Mutating a minibinder against a fungal serine-threonine kinase receptor-associated protein

The target is the serine-threonine kinase receptor-associated protein from Pezizomycotina, and the binder is an 89-residue helical minibinder.

Target sequence: MAGPENTKQYVPLTCHGHSRPVTHISFCGFVDGKDDEYYMISACKDNNPMLRSGINGDWIGTFFGHKGAVYQARLSPDAKYAATASADFTAKVWDTYTGETLYTIQHQHVVRAVAFPPESGTTLATGGTDKKLFIFDLAKLNSSGANGTTSNGNGSDTKSISQDDGFEIGPGVHKGTIKAVVWTQDPNIIVTAADDKVIRWWDLRSQSVVQEQKVDGDIGSCEFSNVASGPGDIGGGLPILSIAAGKTLYFYGGPAANTLIKKVVLNYEVASVAIHPLQRKYITGGIKDTWAKVYDFDSDQELDVHKGHHGPIWSISFSPDGKLYATGSEDGTIKMWKNCPGSFGLWRAES

Starting binder: MSANDRMMILLLQRVPDIKDASRVQGYAIEEGAQLYVLGEKVVALKNSGKDTAAEQRAILREAYEVLKKVPAYMMSQEDKAEFRELLEQ

Backbone model:
């Protein structure tokens, strides 16, 4: 592993636009198999998720409609749809090309998490403060002319979907707010992270928990790696589930993300974590020190510290090409950090 | 959406903000616990299937008394003013 470089650290690109804390960011994968096109979506307490070019941070659009803080925003695998979770008791699904709300899913409490399956933009999982995990088959609901919806609108959120139109998995099992829901590469397996300090793997066929991991602190993040990888990389070419809980990091691999690769105990509370499986490193987002710290995966040695945010870093994600990562912060900004040699995006090569 | 619904959303989104601030600054933990309990009470009333608007308003008034105590960086004066204005409706 290289020590400090003789070159100066690159200045991050700051993405402005949000007026309140950024709660979550995520990159989609490569669009249409192209290695030069991907997007980033952000969730924010200003109610208005934003879509940006993932390469240079340029604003593409803002999704208007939520009436409260948005806690998560995700893109479908094909980037055609976005899903958002909000304090206004709704999850919303949006057309990313038009910015139009396609569905508004009414819940009985704050929605904290949304997830698409690995190969579908027409099924959605939700979780939140009511401790309930729901699955919605949006294609089926749309074809039936669901309650309170006229069929003729162009982008109207007049489609009246409620949690009763979905299917609840495991009633009564979660004993705290569901802060994260992720769908593994096995479409039958969903992972939940909740404030009862338990990570649960759910088999949708049996509708039951098939594995648990108890954690010793508050859930900071629970996210899959986004960097495209191969058989020789960490995770063997499959996404790695990275979990920050209190001062502990967990990295899980396999198609169902159920094989513990590594557990790391740090000396500080961690708000977020992201892994680069090719470069064999991970980056943590701080709470008290508001810094992004880079670690070698094999040794857990700190390699670098990236400073610039003025508040906790709630979310970190690598681009799918691994050439940059983005941080979303309490300070209301998104920063994009170069993670490759030479020129890329708006960064020039050092000479 | 009703005034009660808007105040409920403002209240419910403050609980995580106060918890996050206490992790950074180490205070307002008691206010956070109070707001959590009040938030759950108002949601239970809203979800009861009964006309509970007056009961909800009473809880929201109590919540405002706690919200007044939190610093401006946890809840802006603009948001506090919105809450107070909605209480008067």
């Amino acid at each position: 592993m290289a020590g400090p470089e003789n070159t100066k650290q690159y200045v991050p690109l700051t993405c402005h636009g949000h007026s309140r804390p950024v709660t979550h960011i995520s990159f989609c994968g490569f669009v249409d198999g192209k290695d030069d096109e991907y997007y980033m979506i952000s969730a924010c307490k200003d109610n208005n998720p934003m879509l940006r070019s993932g390469i240079n941070g340029d604003w593409i659009g803002t999704f208007f409609g939520h009436k409260g803080a948005v806690y998560q925003a995700r893109l479908s695998p094909d980037a055609k749809y976005a899903a958002t979770a909000s304090a206004d008791f709704t999850a919303k699904v949006w057309d990313t090309y038009t910015g139009e709300t396609l569905y508004t899913i009414q819940h009985q409490h704050v929605v904290r998490a949304v997830a698409f399956p690995p190969e579908s933009g027409t099924t959605l999982a939700t979780g939140g403060t009511d401790k309930k995990l729901f699955i919605f088959d949006l294609a089926k609901l749309n074809s039936s002319g669901a309650n309170g919806t006229t069929s003729n609108g162009n982008g109207s959120d007049t489609k009246s979907i409620s949690q009763d139109d979905g299917f609840e998995i495991g009633p009564g099992v979660h004993k705290g707010t569901i802060k994260a829901v992720v769908w593994t590469q096995d479409p039958n397996i969903i992972v939940t992270a909740a404030d009862d300090k338990v990570i649960r793997w759910w088999d949708l066929r049996s509708q039951s928990v098939v594995q648990e991991q108890k954690v010793d602190g508050d859930i900071g993040s629970c996210e899959f790696s986004n960097v495209a990888s191969g058989p020789g990389d960490i995770g063997g070419g499959l996404p790695i589930l990275s979990i920050a809980a209190g001062k502990t990091l967990y990295f899980y691999g396999g198609p169902a993300a159920n094989t513990l690769i590594k557990k790391v105990v740090l000396n500080y509370e961690v708000a977020s974590v992201a892994i680069h499986p090719l470069q064999r490193k991970y980056i943590t987002g701080g709470i008290k020190d508001t810094w992004a710290k880079v670690y070698d995966f094999d040794s857990d040695q700190e390699l670098d510290v990236h400073k610039g945010h003025h508040g906790p870093i709630w979310s970190i994600s690598f681009s799918p090409d691994g050439k940059l990562y983005a941080t979303g912060s309490e300070d209301g900004t998104i920063k994009m950090w170069k993670n490759c040699p030479g020129s890329f995006g708006l960064w020039r090569a050092e000479s | 959406m009703s005034a009660n619904d808007r105040m409920m959303i403002l209240l419910l989104q403050r609980v995580p903000d106060i918890k996050d601030a206490s992790r950074v600054q180490g205070y307002a933990i008691e206010e956070g616990a109070q707001l959590y309990v009040l938030g759950e009470k108002v949601v239970a009333l809203k979800n009861s299937g009964k006309d509970t608007a007056a009961e909800q308003r009473a809880i929201l008034r109590e919540a405002y008394e706690v919200l007044k105590k939190v610093p401006a960086y946890m809840m802006s004066q603009e948001d506090k003013a919105e809450f107070r204005e909605l209480l008067e409706q």

The site is a surface of strands and loops. It includes the target's aromatic Y71, F89 and W314, basic R20, K45, R112 and K179, and acidic D218 and E269. The binder lies across it mainly with helix 1, while helix 2 meets target Q108 and H109 and helix 4 reaches target R20.

Every structure and every effect on binding here comes from computation, not experiment. Each step mutates the baseline, meaning the best design so far, and is compared with it.

1. E40D shortens a helix 2 glutamate that hydrogen-bonds to target H109 and packs against it. The predicted effect on binding is strongly unfavorable. The variant cannot be placed reliably on the target, so there are no new contacts to inspect. Since the charge is unchanged, a likely problem is reach: aspartate is one methylene shorter and may fall short of the histidine.

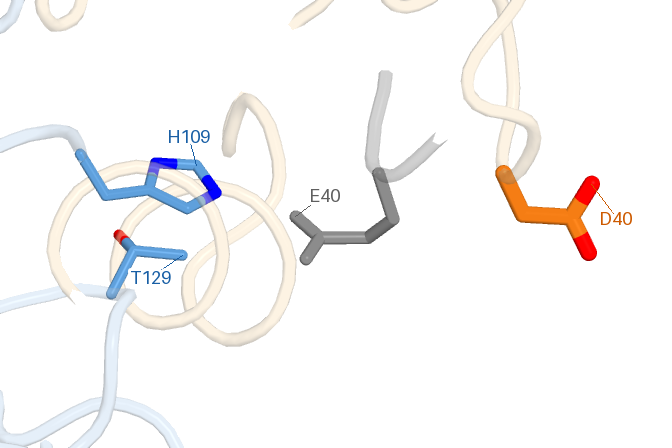
Binder E40D near target H109 and T129, overlaid on the earlier pose, with the old side chain gray, the new one orange and target residues blue. These views use one predicted model apiece and draw its polar contacts as dashes; the text follows the consensus of the predictions, so the two can differ.

2. V66I enlarges a helix 3 valine that has no steady contact with the target. For this binder, the mutation is predicted to help binding, and it joins the baseline. I66 stays off the target too, but binder Q13 now packs on target A87, and binder K19 forms a salt bridge with target D195. The extra methyl group may improve the binder's internal packing and subtly reposition helix 1.

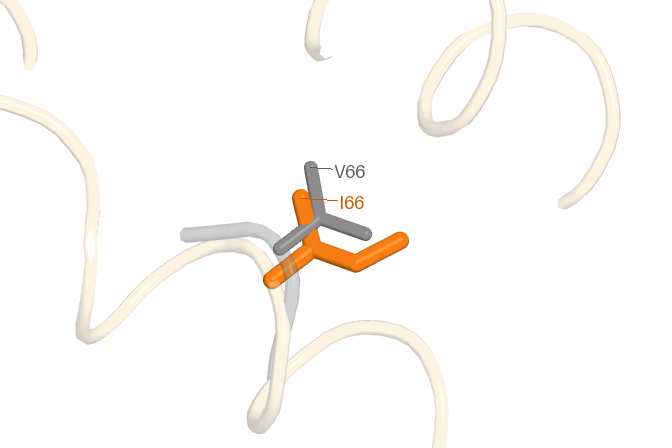
Binder V66I, with no target residue near enough to draw.

3. Y27H replaces a loop tyrosine that makes no lasting target contact. It is expected to weaken binding greatly. H27 makes none either, yet the interface shifts: binder K19 loses target D195, binder D20 leaves target W314, and binder R14 approaches the like-charged target K45. A new salt bridge from binder E78 to target R20 evidently does not compensate. The tyrosine may support the fold just beyond helix 1.

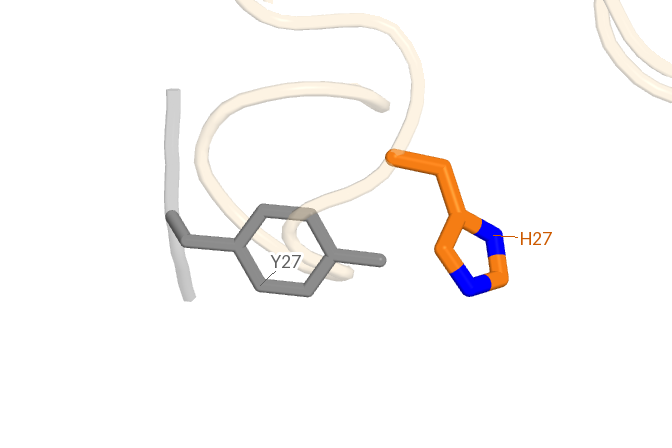
Binder Y27H, with the old binder overlaid on the new pose and no target residue in range.

4. V42A trims a helix 2 valine that also sits off the interface. The variant is predicted to bind worse. A42 does not engage the target, but binder M8 comes off target F89 and binder Q13 off target A87, although the Q13 backbone gains a hydrogen bond to target Y71. Binder R14 and D20 also move near like charges, target K45 and D218 respectively. Removing bulk plausibly loosens the support behind the binding helices.

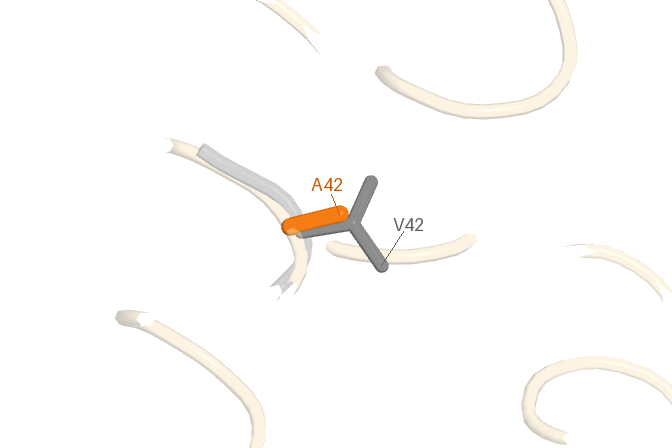
Binder V42A, with no target residue close enough to show.

5. P16D and K19Y come together in helix 1. The proline only grazes target Y71 and R112, while the lysine pairs with target D195 but sits near the positive target K179. The computed verdict is an improvement, and both mutations enter the baseline. D16 forms salt bridges with target K45 and R112 and packs on Y71. Y19 hydrogen-bonds to and packs on target D218. Elsewhere, binder V43 gains target F89 and binder E82 pairs with target R20. An acid between two bases makes chemical sense, as does removing a mid-helix proline or a repulsion, but this step cannot divide the credit.

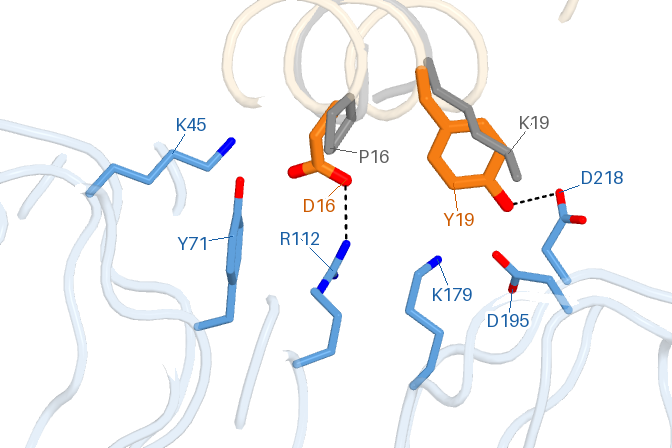
Binder P16D and K19Y among target K45, Y71, R112, K179, D195 and D218.

6. D16K reverses the charge that pairs with target K45 and R112, while D79T removes a helix 4 salt bridge to target R20. The predicted affinity trails the baseline's by a wide margin. No trustworthy pose emerges. Lysine would probably be repelled by the two bases, and threonine cannot replace the lost ion pair, so either mutation could be responsible.

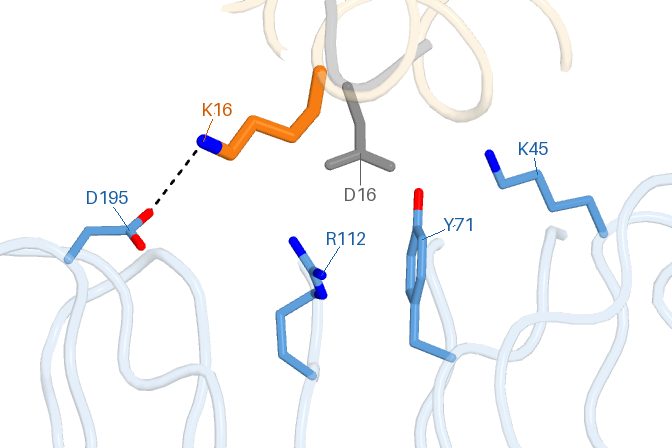
Binder D16K with target K45, Y71, R112 and D195.

7. I9T changes a helix 1 isoleucine resting on target A87 and D88, and E82R changes the helix 4 glutamate paired with target R20. The modelled effect on binding is very unfavorable. Again, the binder's position is too uncertain to read contacts from. Threonine offers less nonpolar surface, and arginine would face another arginine. Both are plausible costs, and they are not separated here.

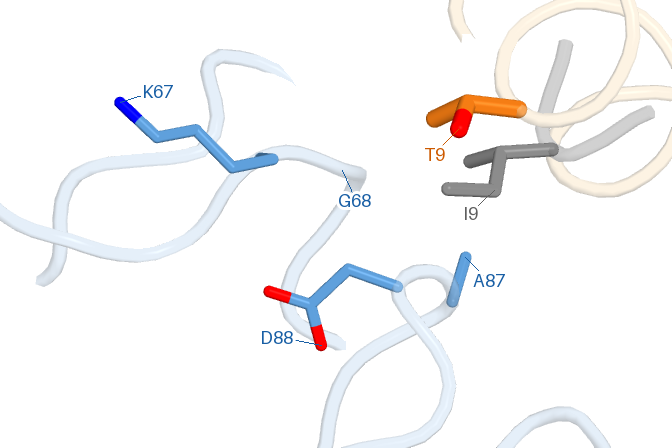
Binder I9T, overlaid on the earlier pose, beside target K67, G68, A87 and D88.

8. E82Y, on its own, puts a neutral aromatic in place of that same partner of target R20. For this binder, it is predicted to hinder binding severely. Y82 finds no steady target contact, and binder Y19 loses its packing on target D218, though binder K46 gains target F89. The likeliest reading is that negative charge on helix 4 helps hold this edge of the interface.

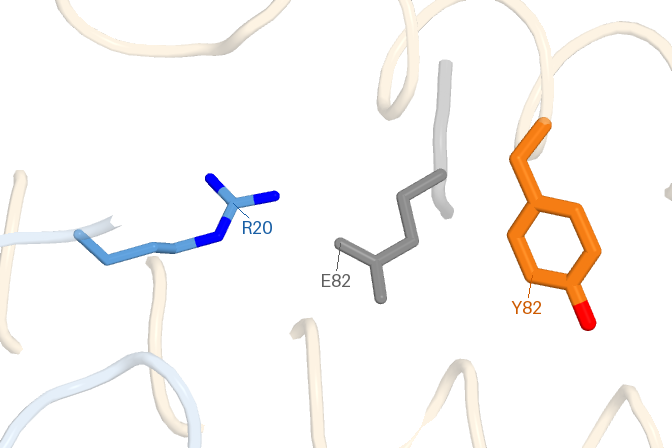
Binder E82Y and target R20.

9. Y19I removes the ring and hydroxyl that pack on and hydrogen-bond to target D218. It is expected to leave binding about as is, so the baseline keeps Y19. I19 has no steady target contact, and binder R23 stops packing on target I287. The tyrosine's contacts therefore look dispensable. That suggests the gain in step 5 owes more to D16, or to losing the lysine, than to tyrosine itself.

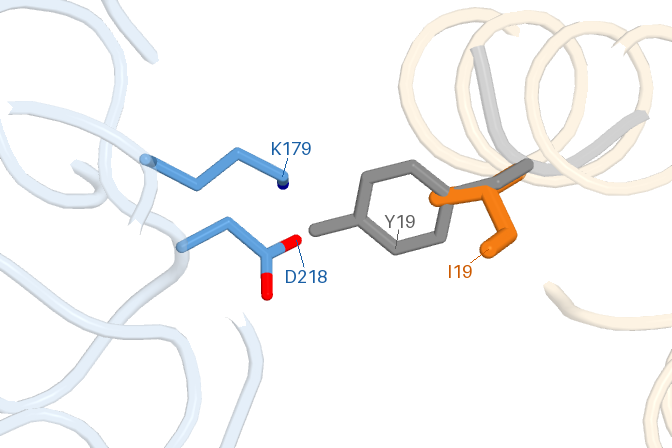
Binder Y19I near target K179 and D218.

10. Q13M replaces a helix 1 glutamine that hydrogen-bonds to the target's A69 backbone and packs on A69 and A87. The variant is predicted to bind about equally and is not kept. M13 packs on target G68, A69 and A87, and binder R6 hydrogen-bonds to the target's K67 backbone. These contacts may offset the missing amide. Binder E82 also loses its salt bridge to target R20 with no net penalty, so that single pairing may not fully explain step 8.

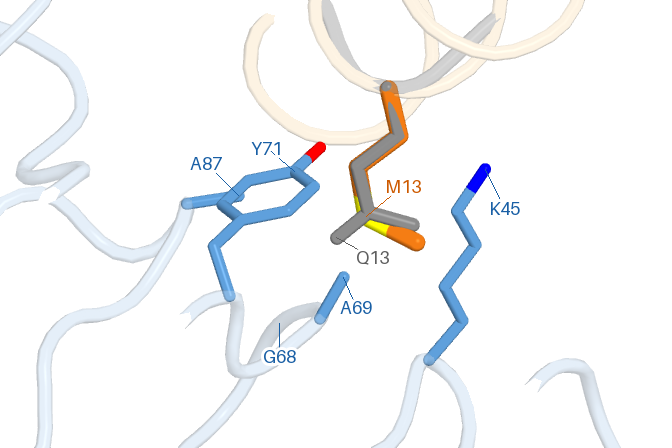
Binder Q13M with target K45, G68, A69, Y71 and A87.

11. M1Y changes the N-terminal methionine lying against target K67, and Q13T shortens the glutamine that engages target A69 and A87. In the prediction, the pair amounts to a neutral change, and the baseline stands. Y1 still packs on K67 and adds a hydrogen bond to the target's D88 backbone, while binder K46 gains target F89. T13 only brushes target K45, A69, Y71 and A87. A gain at one position could be masking a loss at the other, or neither may matter much.

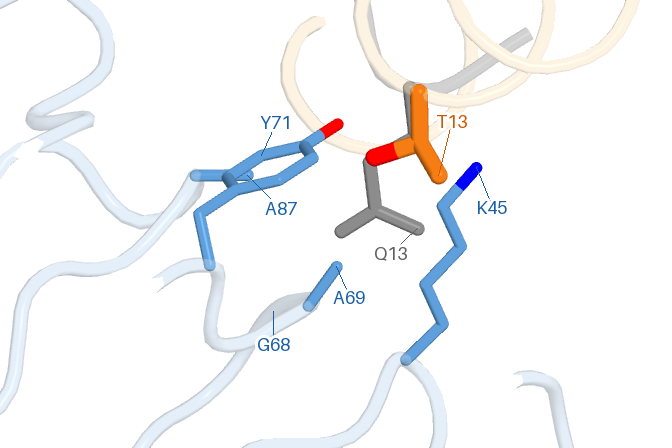
Binder Q13T with target K45, G68, A69, Y71 and A87.

12. Q13I puts a branched hydrophobe in place of the same glutamine, with its hydrogen bond to target A69 and packing on A69 and A87. The computed affinity falls far below the baseline's. I13 packs only on A69, and binder R23 loses target I287, although a couple of like-charge approaches also disappear. The lost hydrogen bond cannot be the whole reason, since methionine lacks it too. Isoleucine may combine bulk and branching awkwardly here, where flexible methionine fits and smaller threonine passes alongside M1Y.

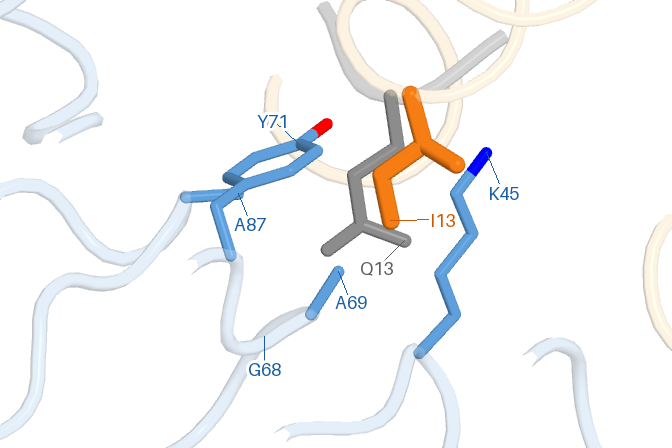
Binder Q13I with target K45, G68, A69, Y71 and A87.

13. D16L replaces the aspartate that bridges target K45 and R112 and touches Y71, and V43P replaces a helix 2 valine packed on target F89 and H109. The predicted effect on binding is heavily unfavorable. L16 packs on target Y71 and V110 but has no salt bridges, while P43 keeps the valine's partners. Binder Y19 leaves target D218, and binder D20 trades target K45 for K179. Losing the acid probably hurts, but proline may also distort helix 2, so the blame stays unresolved.

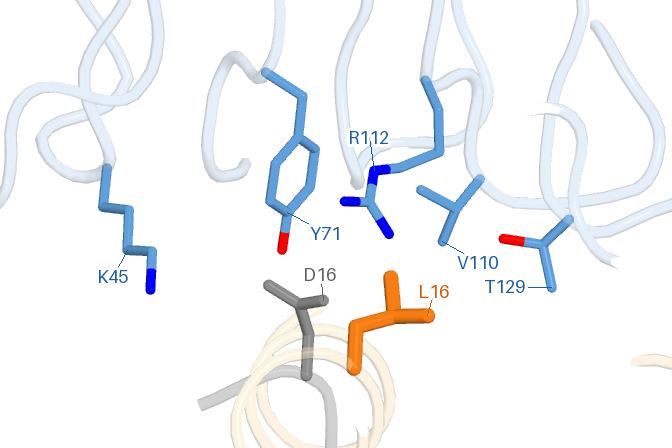
Binder D16L among target K45, Y71, V110, R112 and T129.

14. L12D charges a helix 1 position where leucine nestles against target F89, H109 and V110. For this binder, it is predicted to hinder binding badly. D12 retains only V110. Binder E40 loses its packing on target H109, V43 on target F89, and E82 its pairing with target R20, which binder D17 picks up. A carboxylate is costly to strip of water against this largely nonpolar patch, and the leucine probably helps seat helix 2 as well.

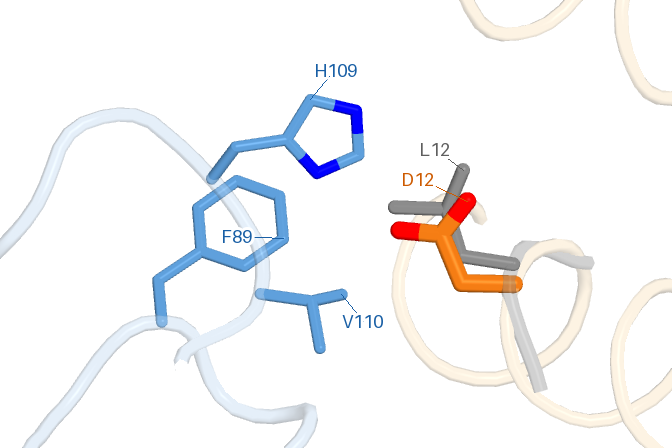
Binder L12D against target F89, H109 and V110.

The best design overall is the baseline from step 5, carrying V66I, P16D and K19Y. It is predicted to bind far better than the start, with a confidently modelled interface.

Final binder: MSANDRMMILLLQRVDDIYDASRVQGYAIEEGAQLYVLGEKVVALKNSGKDTAAEQRAILREAYEILKKVPAYMMSQEDKAEFRELLEQ

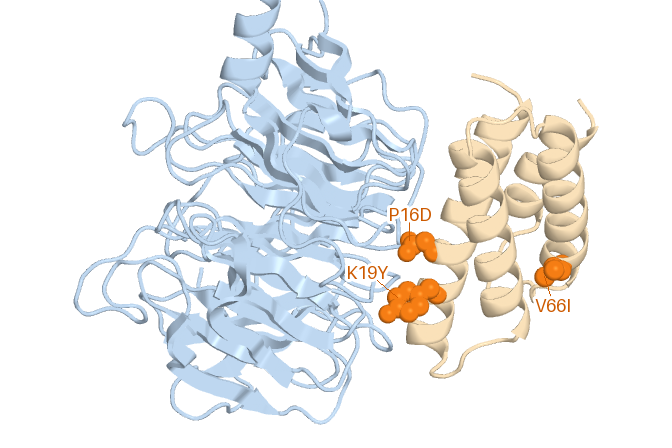
The final complex, with the target pale blue, the binder pale orange and the mutated side chains as orange spheres.

So what does this target want? The predictions favor a hydrophobic anchor at binder position 12 against target F89, H109 and V110, flanked by nonpolar M8, I9 and V43, and the full reach of glutamate at position 40 for target H109. They also favor acids facing the target's bases: binder D16 toward K45 and R112, and binder D79 and E82 toward R20. Of these acids, only E82 is tested alone, and the evidence for I9 and V43 likewise comes from paired mutations.

Binder position 19 accepts tyrosine or isoleucine, and position 13 glutamine or methionine. Away from the interface, the models prefer Y27, V42 and I66, probably as support for the fold. The things to avoid are a charge at position 12, a shorter acid at 40, isoleucine at 13, smaller residues in those supporting positions, and neutral or positive replacements for the acids at 16, 79 and 82.